The target is a CENP-V/GFA domain-containing protein.

Target sequence: MSRSGGCLCGKVRYEAKADPMMTGVCHCKNCQKQAGSAFSTLAAFQKADLSFSGEMSLYEDSDTDTGNTVKRFFCGTCGSPLYSQVPAQPDMAYLKTGTLDDTEGFVAMFHCWSSTKQDWVELNPDVPAFEQNPPG

Starting nanobody (VHH), numbered sequentially along the chain: EVQLVESGGGLVQPGRSLTLSCAASGFLVSKAAMTWYRQAPGKQRELVAFIIVSIGYYADSVKGRFTISRDNAKNSIYLQMNSLRPEDTALYYCAAYVYVSSTSLRVEKYWGQGTQVTVSS

Predicted starting complex, target first:
């Protein structure tokens, strides 16, 4: 059994053959805009554990103070964001968990960019929250 | 199956150091998010330190004094506690998220039994 998902229109599909390293929530403004939502829910997979079918479009988001570019992959037909890739971790893919076929049981193991969290969103105090990106 | 066993607690004087250990079985610590929590009598449980992959997080009350680390060969995590204070007195718990579904991201959170740390002169 493996985890599967895809975009709204069905043209992009994926399967994950292993557990992700972590699941979390990003509150940065770029994630809010890309997701069209208060935050982005993500799961970090080894890229080798994901297989995709169908063609994705790429947006190279270079709007960061560090000059780092985030590669944001999405379906060019329906706009569904699928995953992001960051230069510091080239073997990792940050999958947008809302695209999974089975979305039950998601847990935020951490929050990043809590400094830009929308004010109505309440966080579980037992869960780590970083003001920006986690250190390291 | 899944077990977490804390050790290393004890009675120590203020200003001294102590190392807590959490040995895991039934999953690999290298692939899990793991956390140290503590609970003092009459108080709510609070997060102390968290490790995912190579990234550590610390509660403000322990920053600069406590360090979380991982030993993948021993399948264990550690909490190095330096410059201990009476307010660090608590039962310390290790916890882990373990994936339990092959189709979703559902996790279960497992807890150890705790190890007591008492900081008193």
């Amino acid at each position: 059994m493996s985890r599967s998902g895809g975009c709204l229109c069905g043209k992009v599909r994926y399967e994950a053959k292993a557990d992700p390293m972590m699941t979390g929530v990003c509150h940065c403004k770029n994630c809010q805009k890309q997701a069209g939502s208060a935050f982005s829910t993500l799961a970090a997979f080894q890229k080798a554990d994901l297989s995709f079918s169908g063609e994705m479009s790429l947006y190279e988001d270079s709007d960061t103070d560090t000059g780092n570019t985030v590669k944001r992959f999405f379906c060019g037909t329906c706009g569904s964001p699928l995953y992001s890739q960051v230069p510091a971790q080239p073997d990792m893919a940050y999958l947008k968990t809302g695209t999974l076929d089975d979305t039950e049981g998601f847990v935020a193991m951490f929050h990043c960019w809590s400094s830009t969290k929308q004010d109505w969103v309440e966080l579980n105090p037992d869960v780590p929250a970083f003001e920006q990106n986690p250190p390291g | 199956e899944v077990q977490l066993v804390e050790s290393g607690g004890g009675l120590v004087q203020p200003g001294r150091s102590l190392t807590l250990s959490c040995a895991a079985s039934g999953f690999l610590v290298s692939k899990a998010a793991m956390t140290w929590y503590r609970q003092a009598p009459g108080k709510q449980r609070e997060l102390v330190a968290f490790i995912i992959v190579s990234i550590g997080y610390y509660a403000d009350s322990v920053k600069g004094r406590f360090t979380i680390s991982r030993d993948n060969a021993k399948n264990s995590i550690y909490l190095q506690m330096n410059s201990l204070r009476p307010e660090d007195t608590a039962l310390y718990y290790c916890a882990a998220y373990v994936y339990v579904s092959s189709t979703s991201l559902r996790v279960e959170k497992y807890w150890g039994q705790g190890t007591q740390v008492t900081v008193s002169s």

All structures and binding outcomes described here are computed predictions, not experimental measurements.

The first variant carries L105H in the binder's CDR3. In silico, this edit should leave affinity about the same, and the starting design remains the incumbent. L105 rests against target R3, P20, T23, T97 and L100. Histidine keeps T97 and L100, reaches target T103 and F106, and hydrogen-bonds to the target backbone at T103, E104 and F106. These additions may offset the packing it gives up.

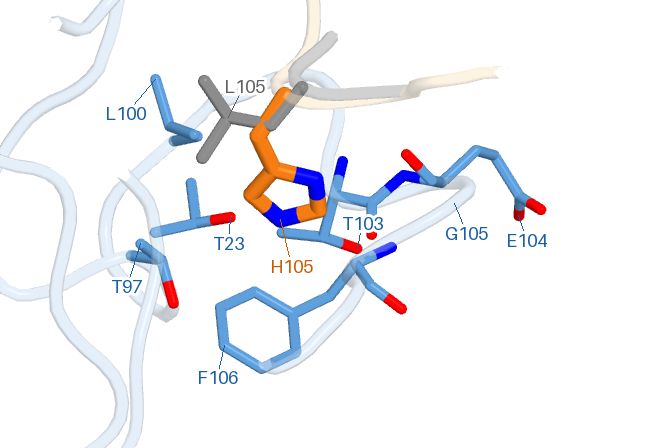
L105H near target T23, T97, L100 and T103 to F106, with the old side chain in gray, the new one in orange and target residues in blue. Only one of the repeated predictions is pictured each time, with dashes for its possible hydrogen bonds; the discussion ignores those that don't recur across predictions.

The next edit is Y99I, also in CDR3. Predicted affinity improves, and this variant becomes the incumbent. Tyrosine touches target D19, P20, T23 and M109, whereas isoleucine keeps only the nonpolar P20 and M109. In CDR2, binder V53 gains target M22 and binder I55 gains target F110, so the smaller side chain may let the binder settle more closely.

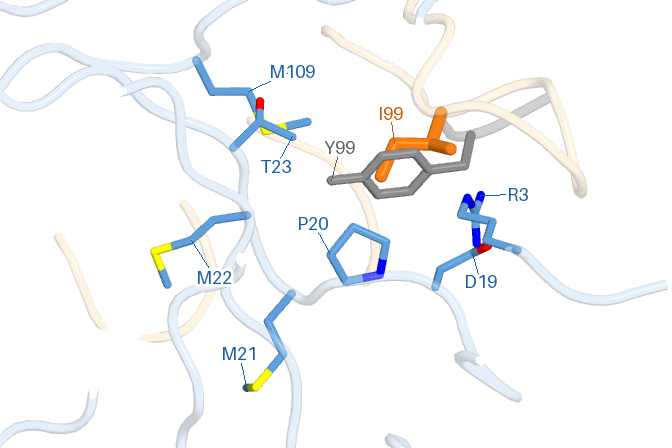
Y99I beside target D19, P20, T23 and M109.

Taken together, G56I in CDR2 and L105V in CDR3 appear to favor modelled binding, and both are carried forward. Binder position 56 only grazes target F130 before and after. Leucine at 105 meets target R3, P20, T97, L100 and F106, while valine meets T23 and L100. Binder R106 also loses its salt bridge to target E104. The contacts do not explain the gain, and neither edit can be credited alone.

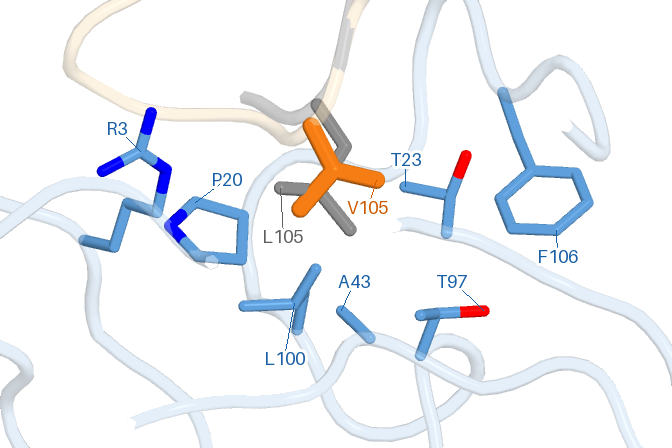
L105V among target R3, P20, T23, A43 and L100.

In silico, V105N should lower affinity, so valine stays. Asparagine trades packing against target T23 and L100 for a hydrogen bond to target R3. Since the tolerated histidine was also polar but stayed against L100, lost packing is a likelier cause than polarity alone.

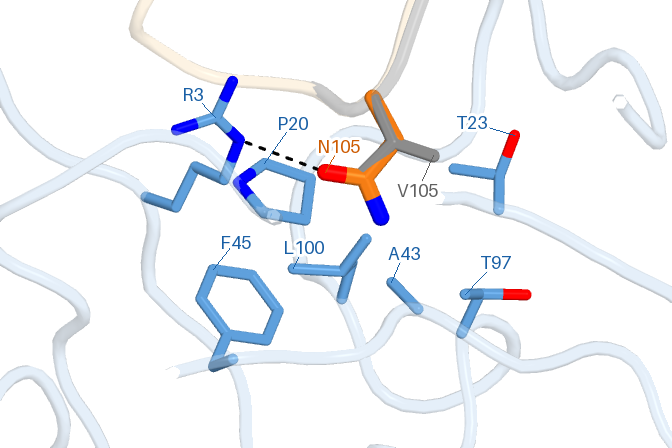
V105N with target R3, P20, T23 and L100.

The following variant combines S104H and V105N in CDR3. Predicted affinity worsens sharply, and the incumbent stands. S104 lies against target D102 and hydrogen-bonds both to target R3, through its own backbone, and to the backbone of target E104. Histidine merely brushes D102 and E104, and binder T103 loses its hydrogen bond to D102. As V105N alone costs less, the further drop probably reflects S104H disrupting this network.

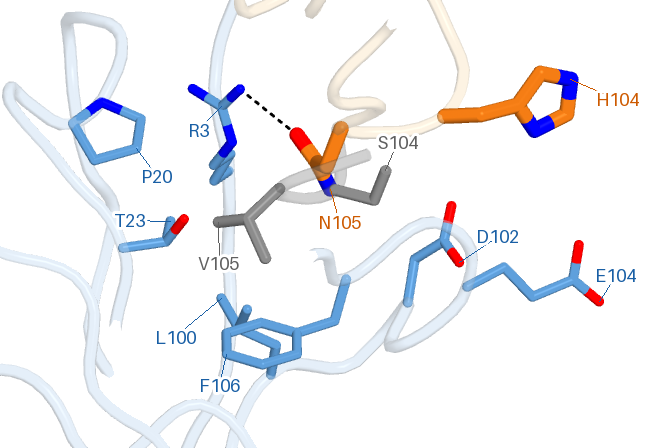
S104H and V105N near target R3, T23, L100, D102 and E104.

Taken on its own, R106K in CDR3 appears neutral for predicted binding and is not adopted. Both side chains lie along target E104 and G105, and lysine adds a salt bridge to E104. Such charge pairs often contribute little when water competes for them, which may be the case here.

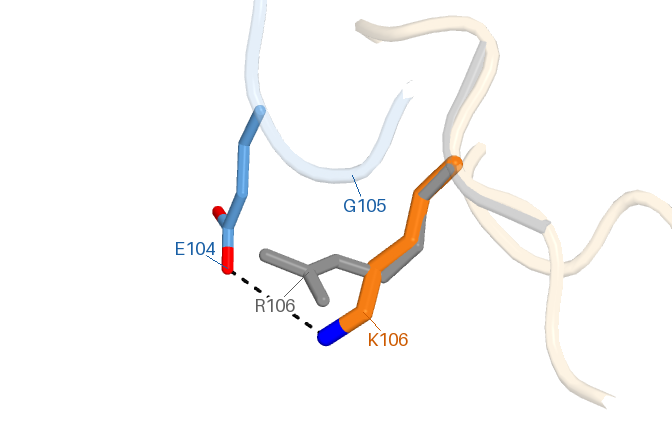
R106K alongside target E104 and G105.

In silico, the CDR3 pair Y97L and S101T should raise affinity, and both enter the incumbent. Leucine retains the tyrosine's contacts with target V107 and M109 but lets go of V127. Threonine only skims target M1, and the backbone hydrogen bond to target R3 passes from binder position 101 to binder V100. An aliphatic side chain may suit the nonpolar patch, or the loop may sit better, but the two edits cannot be separated.

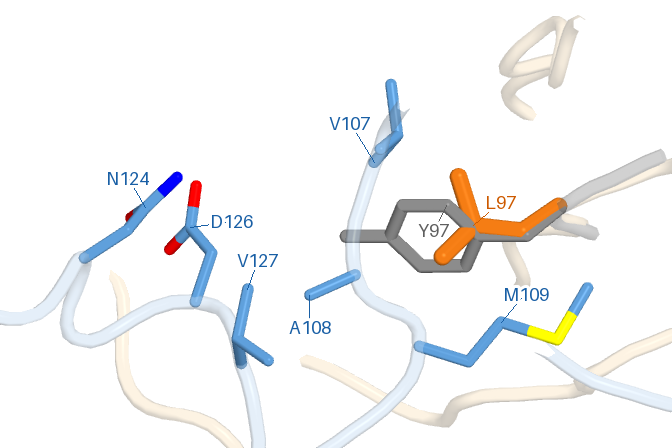
Y97L facing target V107, M109 and V127.

Next come I56L in CDR2 and R106Y in CDR3. Predicted affinity is maintained, and the incumbent is unchanged. Leucine, like isoleucine, hardly reaches target F130. Tyrosine keeps the arginine's contact with target G105 and adds E104. Together with the lysine result, this suggests that binder position 106 does not need a positive charge.

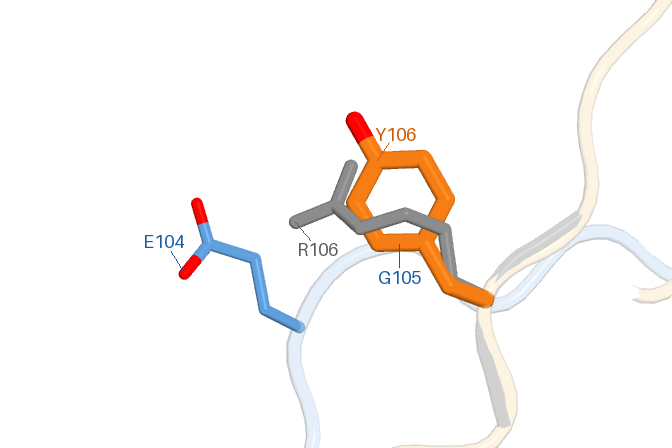
R106Y next to target E104 and G105.

As a pair, F50V in CDR2 and L97I in CDR3 appear to disfavor modelled binding, and neither is kept. F50 spans target M109, F110 and P128, but valine reaches only P128. Isoleucine at 97 holds target M109 and loses target V107, while the backbone hydrogen bond between binder V107 and target G105 disappears. Both edits thin the hydrophobic contact, so either could be responsible.

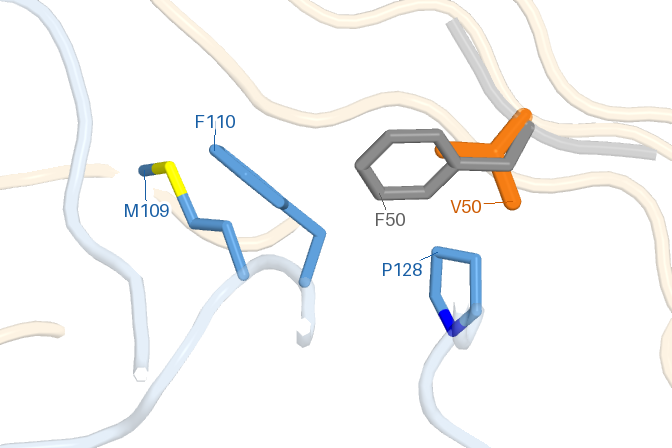
F50V opposite target M109, F110 and P128.

In silico, T103P in CDR3 should lower affinity, so threonine is retained. It touches target M1 and hydrogen-bonds to target D102, whereas proline makes no lasting contact. The backbone hydrogen bonds from binder V100 and S104 to target R3 also vanish. Proline lacks a hydroxyl and restricts the backbone, so it plausibly reshapes the loop at a cost that new contacts between binder V105 and target M1 do not repay.

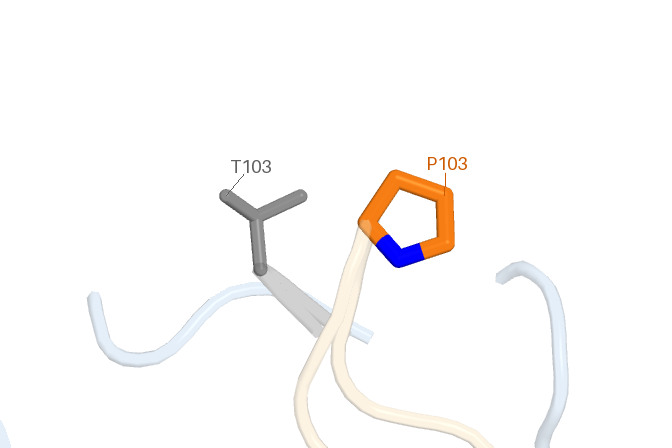
T103P, with the previous binder superimposed on the new pose and no target residue near enough to draw.

Another variant joins I52M in CDR2 with L97V in CDR3. Computed affinity worsens, and both edits are dropped. Methionine meets the same target residues as isoleucine, namely M22, M109 and F110, although binder F50 loses F110. Valine at 97 gives up target V107, and the backbone bond to target G105 is again absent. The parallel with L97I suggests that branching close to the backbone fits poorly there, though neither substitution is tested alone.

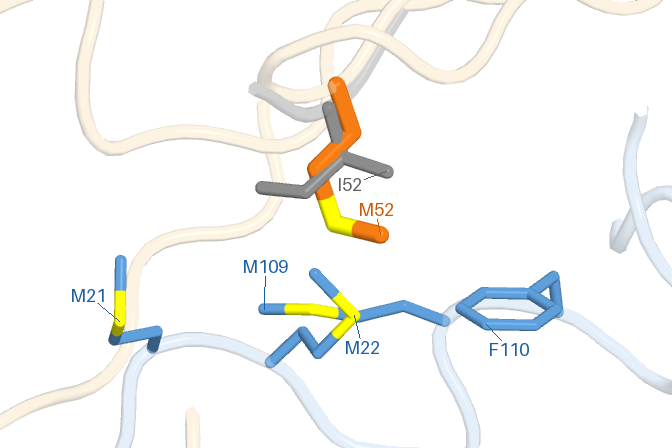
I52M among target M21, M22, M109 and F110.

Taken on its own, I99G appears to disfavor predicted binding strongly, and isoleucine stays. I99 covers target D19, P20 and M109, while glycine makes only glancing contact with D19. Removing the side chain probably leaves a gap at the interface and may also loosen CDR3.

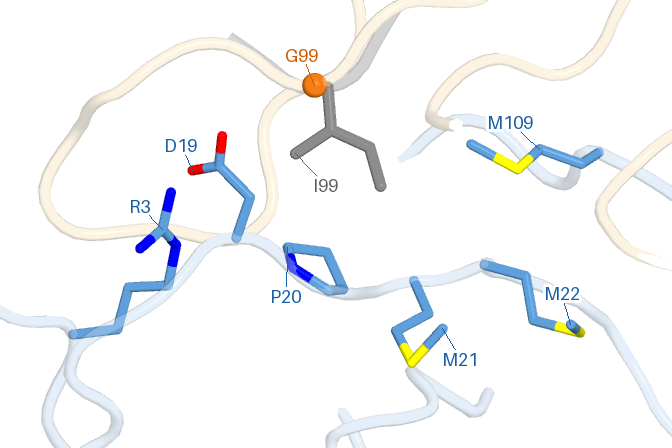
I99G near target D19, P20 and M109.

In silico, S104Y with V107P, both in CDR3, should lower affinity greatly, leaving the incumbent in place. Tyrosine loses the serine's hydrogen bonds to target R3 and E104 and scarcely touches R3. Proline still contacts target V107 but has no amide hydrogen, consistent with loss of the backbone bond to target G105. Binder V100 and T103 lose their hydrogen bonds too, and either edit may contribute to the decline.

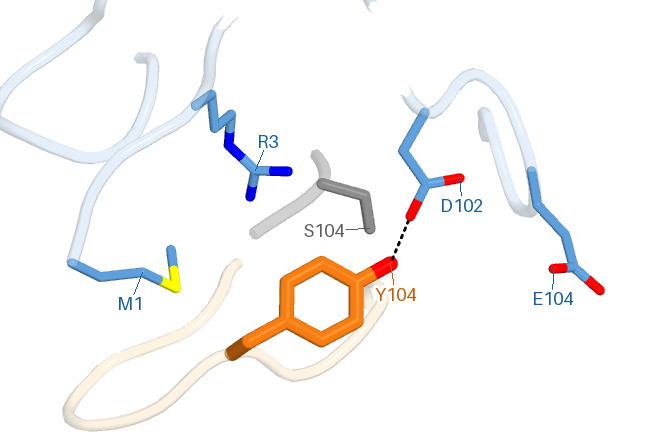
S104Y near target M1, R3, D102 and E104, with the previous binder superimposed on the new pose.

The next edit is I55F in CDR2. Expected affinity holds steady, and the incumbent keeps isoleucine. Phenylalanine preserves contact with target M22, F110 and P134 but not F130, and binder V53 loses target M22. This nonpolar surface seems to accept either an aliphatic or an aromatic partner.

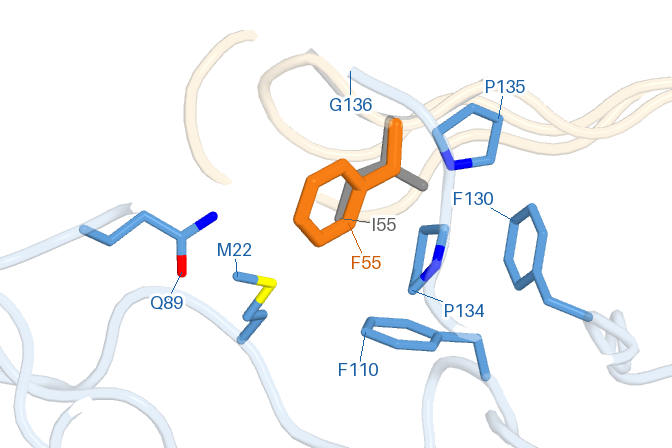
I55F beside target M22, F110, F130 and P134.

By itself, Y57Q in CDR2 appears neutral for modelled binding and is not carried forward. Glutamine lies against target P128 and F130, as tyrosine does, and adds a hydrogen bond to the backbone of target A129. That gain may be balanced by the binder's framework residue L47 losing target D126 and V127.

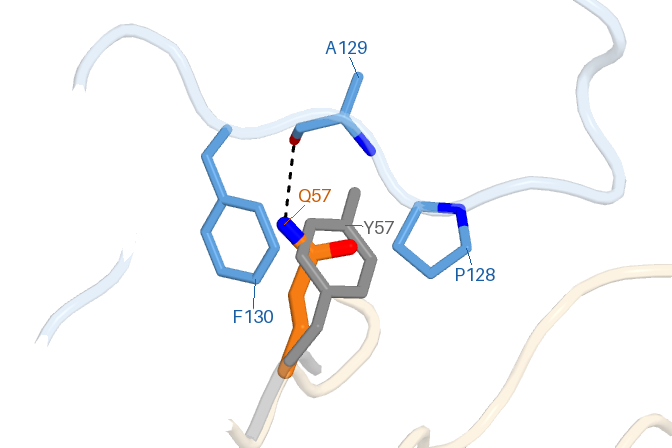
Y57Q along target P128, A129 and F130.

In silico, S104Y with K109T, both in CDR3, should lower affinity, and the variant is set aside. Tyrosine rests on target D102 and E104 without the serine's hydrogen bonds, and binder V100 and T103 again lose theirs. K109 only grazes target D126, and threonine has no stable contact. The disturbed network around position 104 is the likelier cause, although the pairing leaves this unproven.

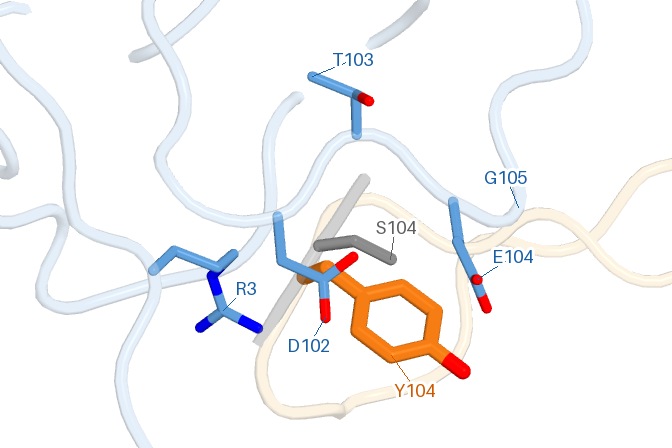
S104Y with target R3 and D102 to G105.

The best design overall is the incumbent carrying G56I, Y97L, Y99I, S101T and L105V. It is predicted to bind far better than the starting design, and its interface is modelled with confidence.

Final sequence: EVQLVESGGGLVQPGRSLTLSCAASGFLVSKAAMTWYRQAPGKQRELVAFIIVSIIYYADSVKGRFTISRDNAKNSIYLQMNSLRPEDTALYYCAALVIVTSTSVRVEKYWGQGTQVTVSS

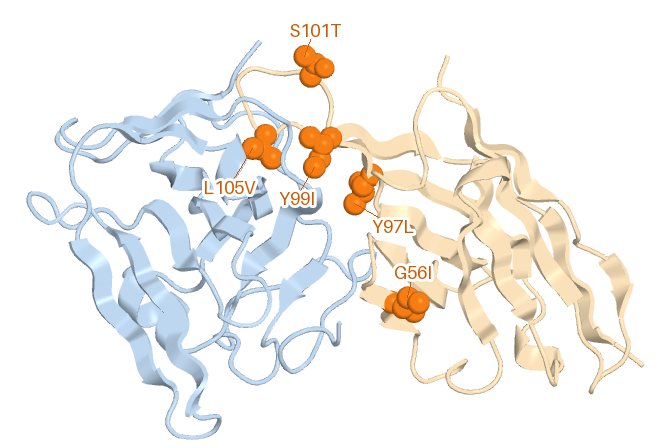
The final complex, with the target in pale blue, the binder in pale orange and side chains that differ from the start as orange spheres.

For this target, the predictions favor a binder that covers the nonpolar surface formed by target P20, M22, V107, M109, F110 and P128. In the binder, that means isoleucine at 99 rather than tyrosine or glycine and, on the evidence of paired edits, leucine at 97, phenylalanine at 50 and isoleucine at 52. Position 105 suits a side chain that packs against target L100, as valine does. Binder framework residues Y37 and R45 add a hydrogen bond and a salt bridge to target D126, though neither is varied.

The predictions also favor small hydroxyl-bearing residues at binder 103 and 104, within a CDR3 that hydrogen-bonds to target R3, D102, E104 and G105. Binder positions 55, 56, 57 and 106 look more permissive. The changes to avoid are glycine at 99, proline at 103, bulky rings at 104 and asparagine at 105. Valine at 50, methionine at 52, valine or isoleucine at 97 and proline at 107 are also suspect, although each is seen only alongside another edit.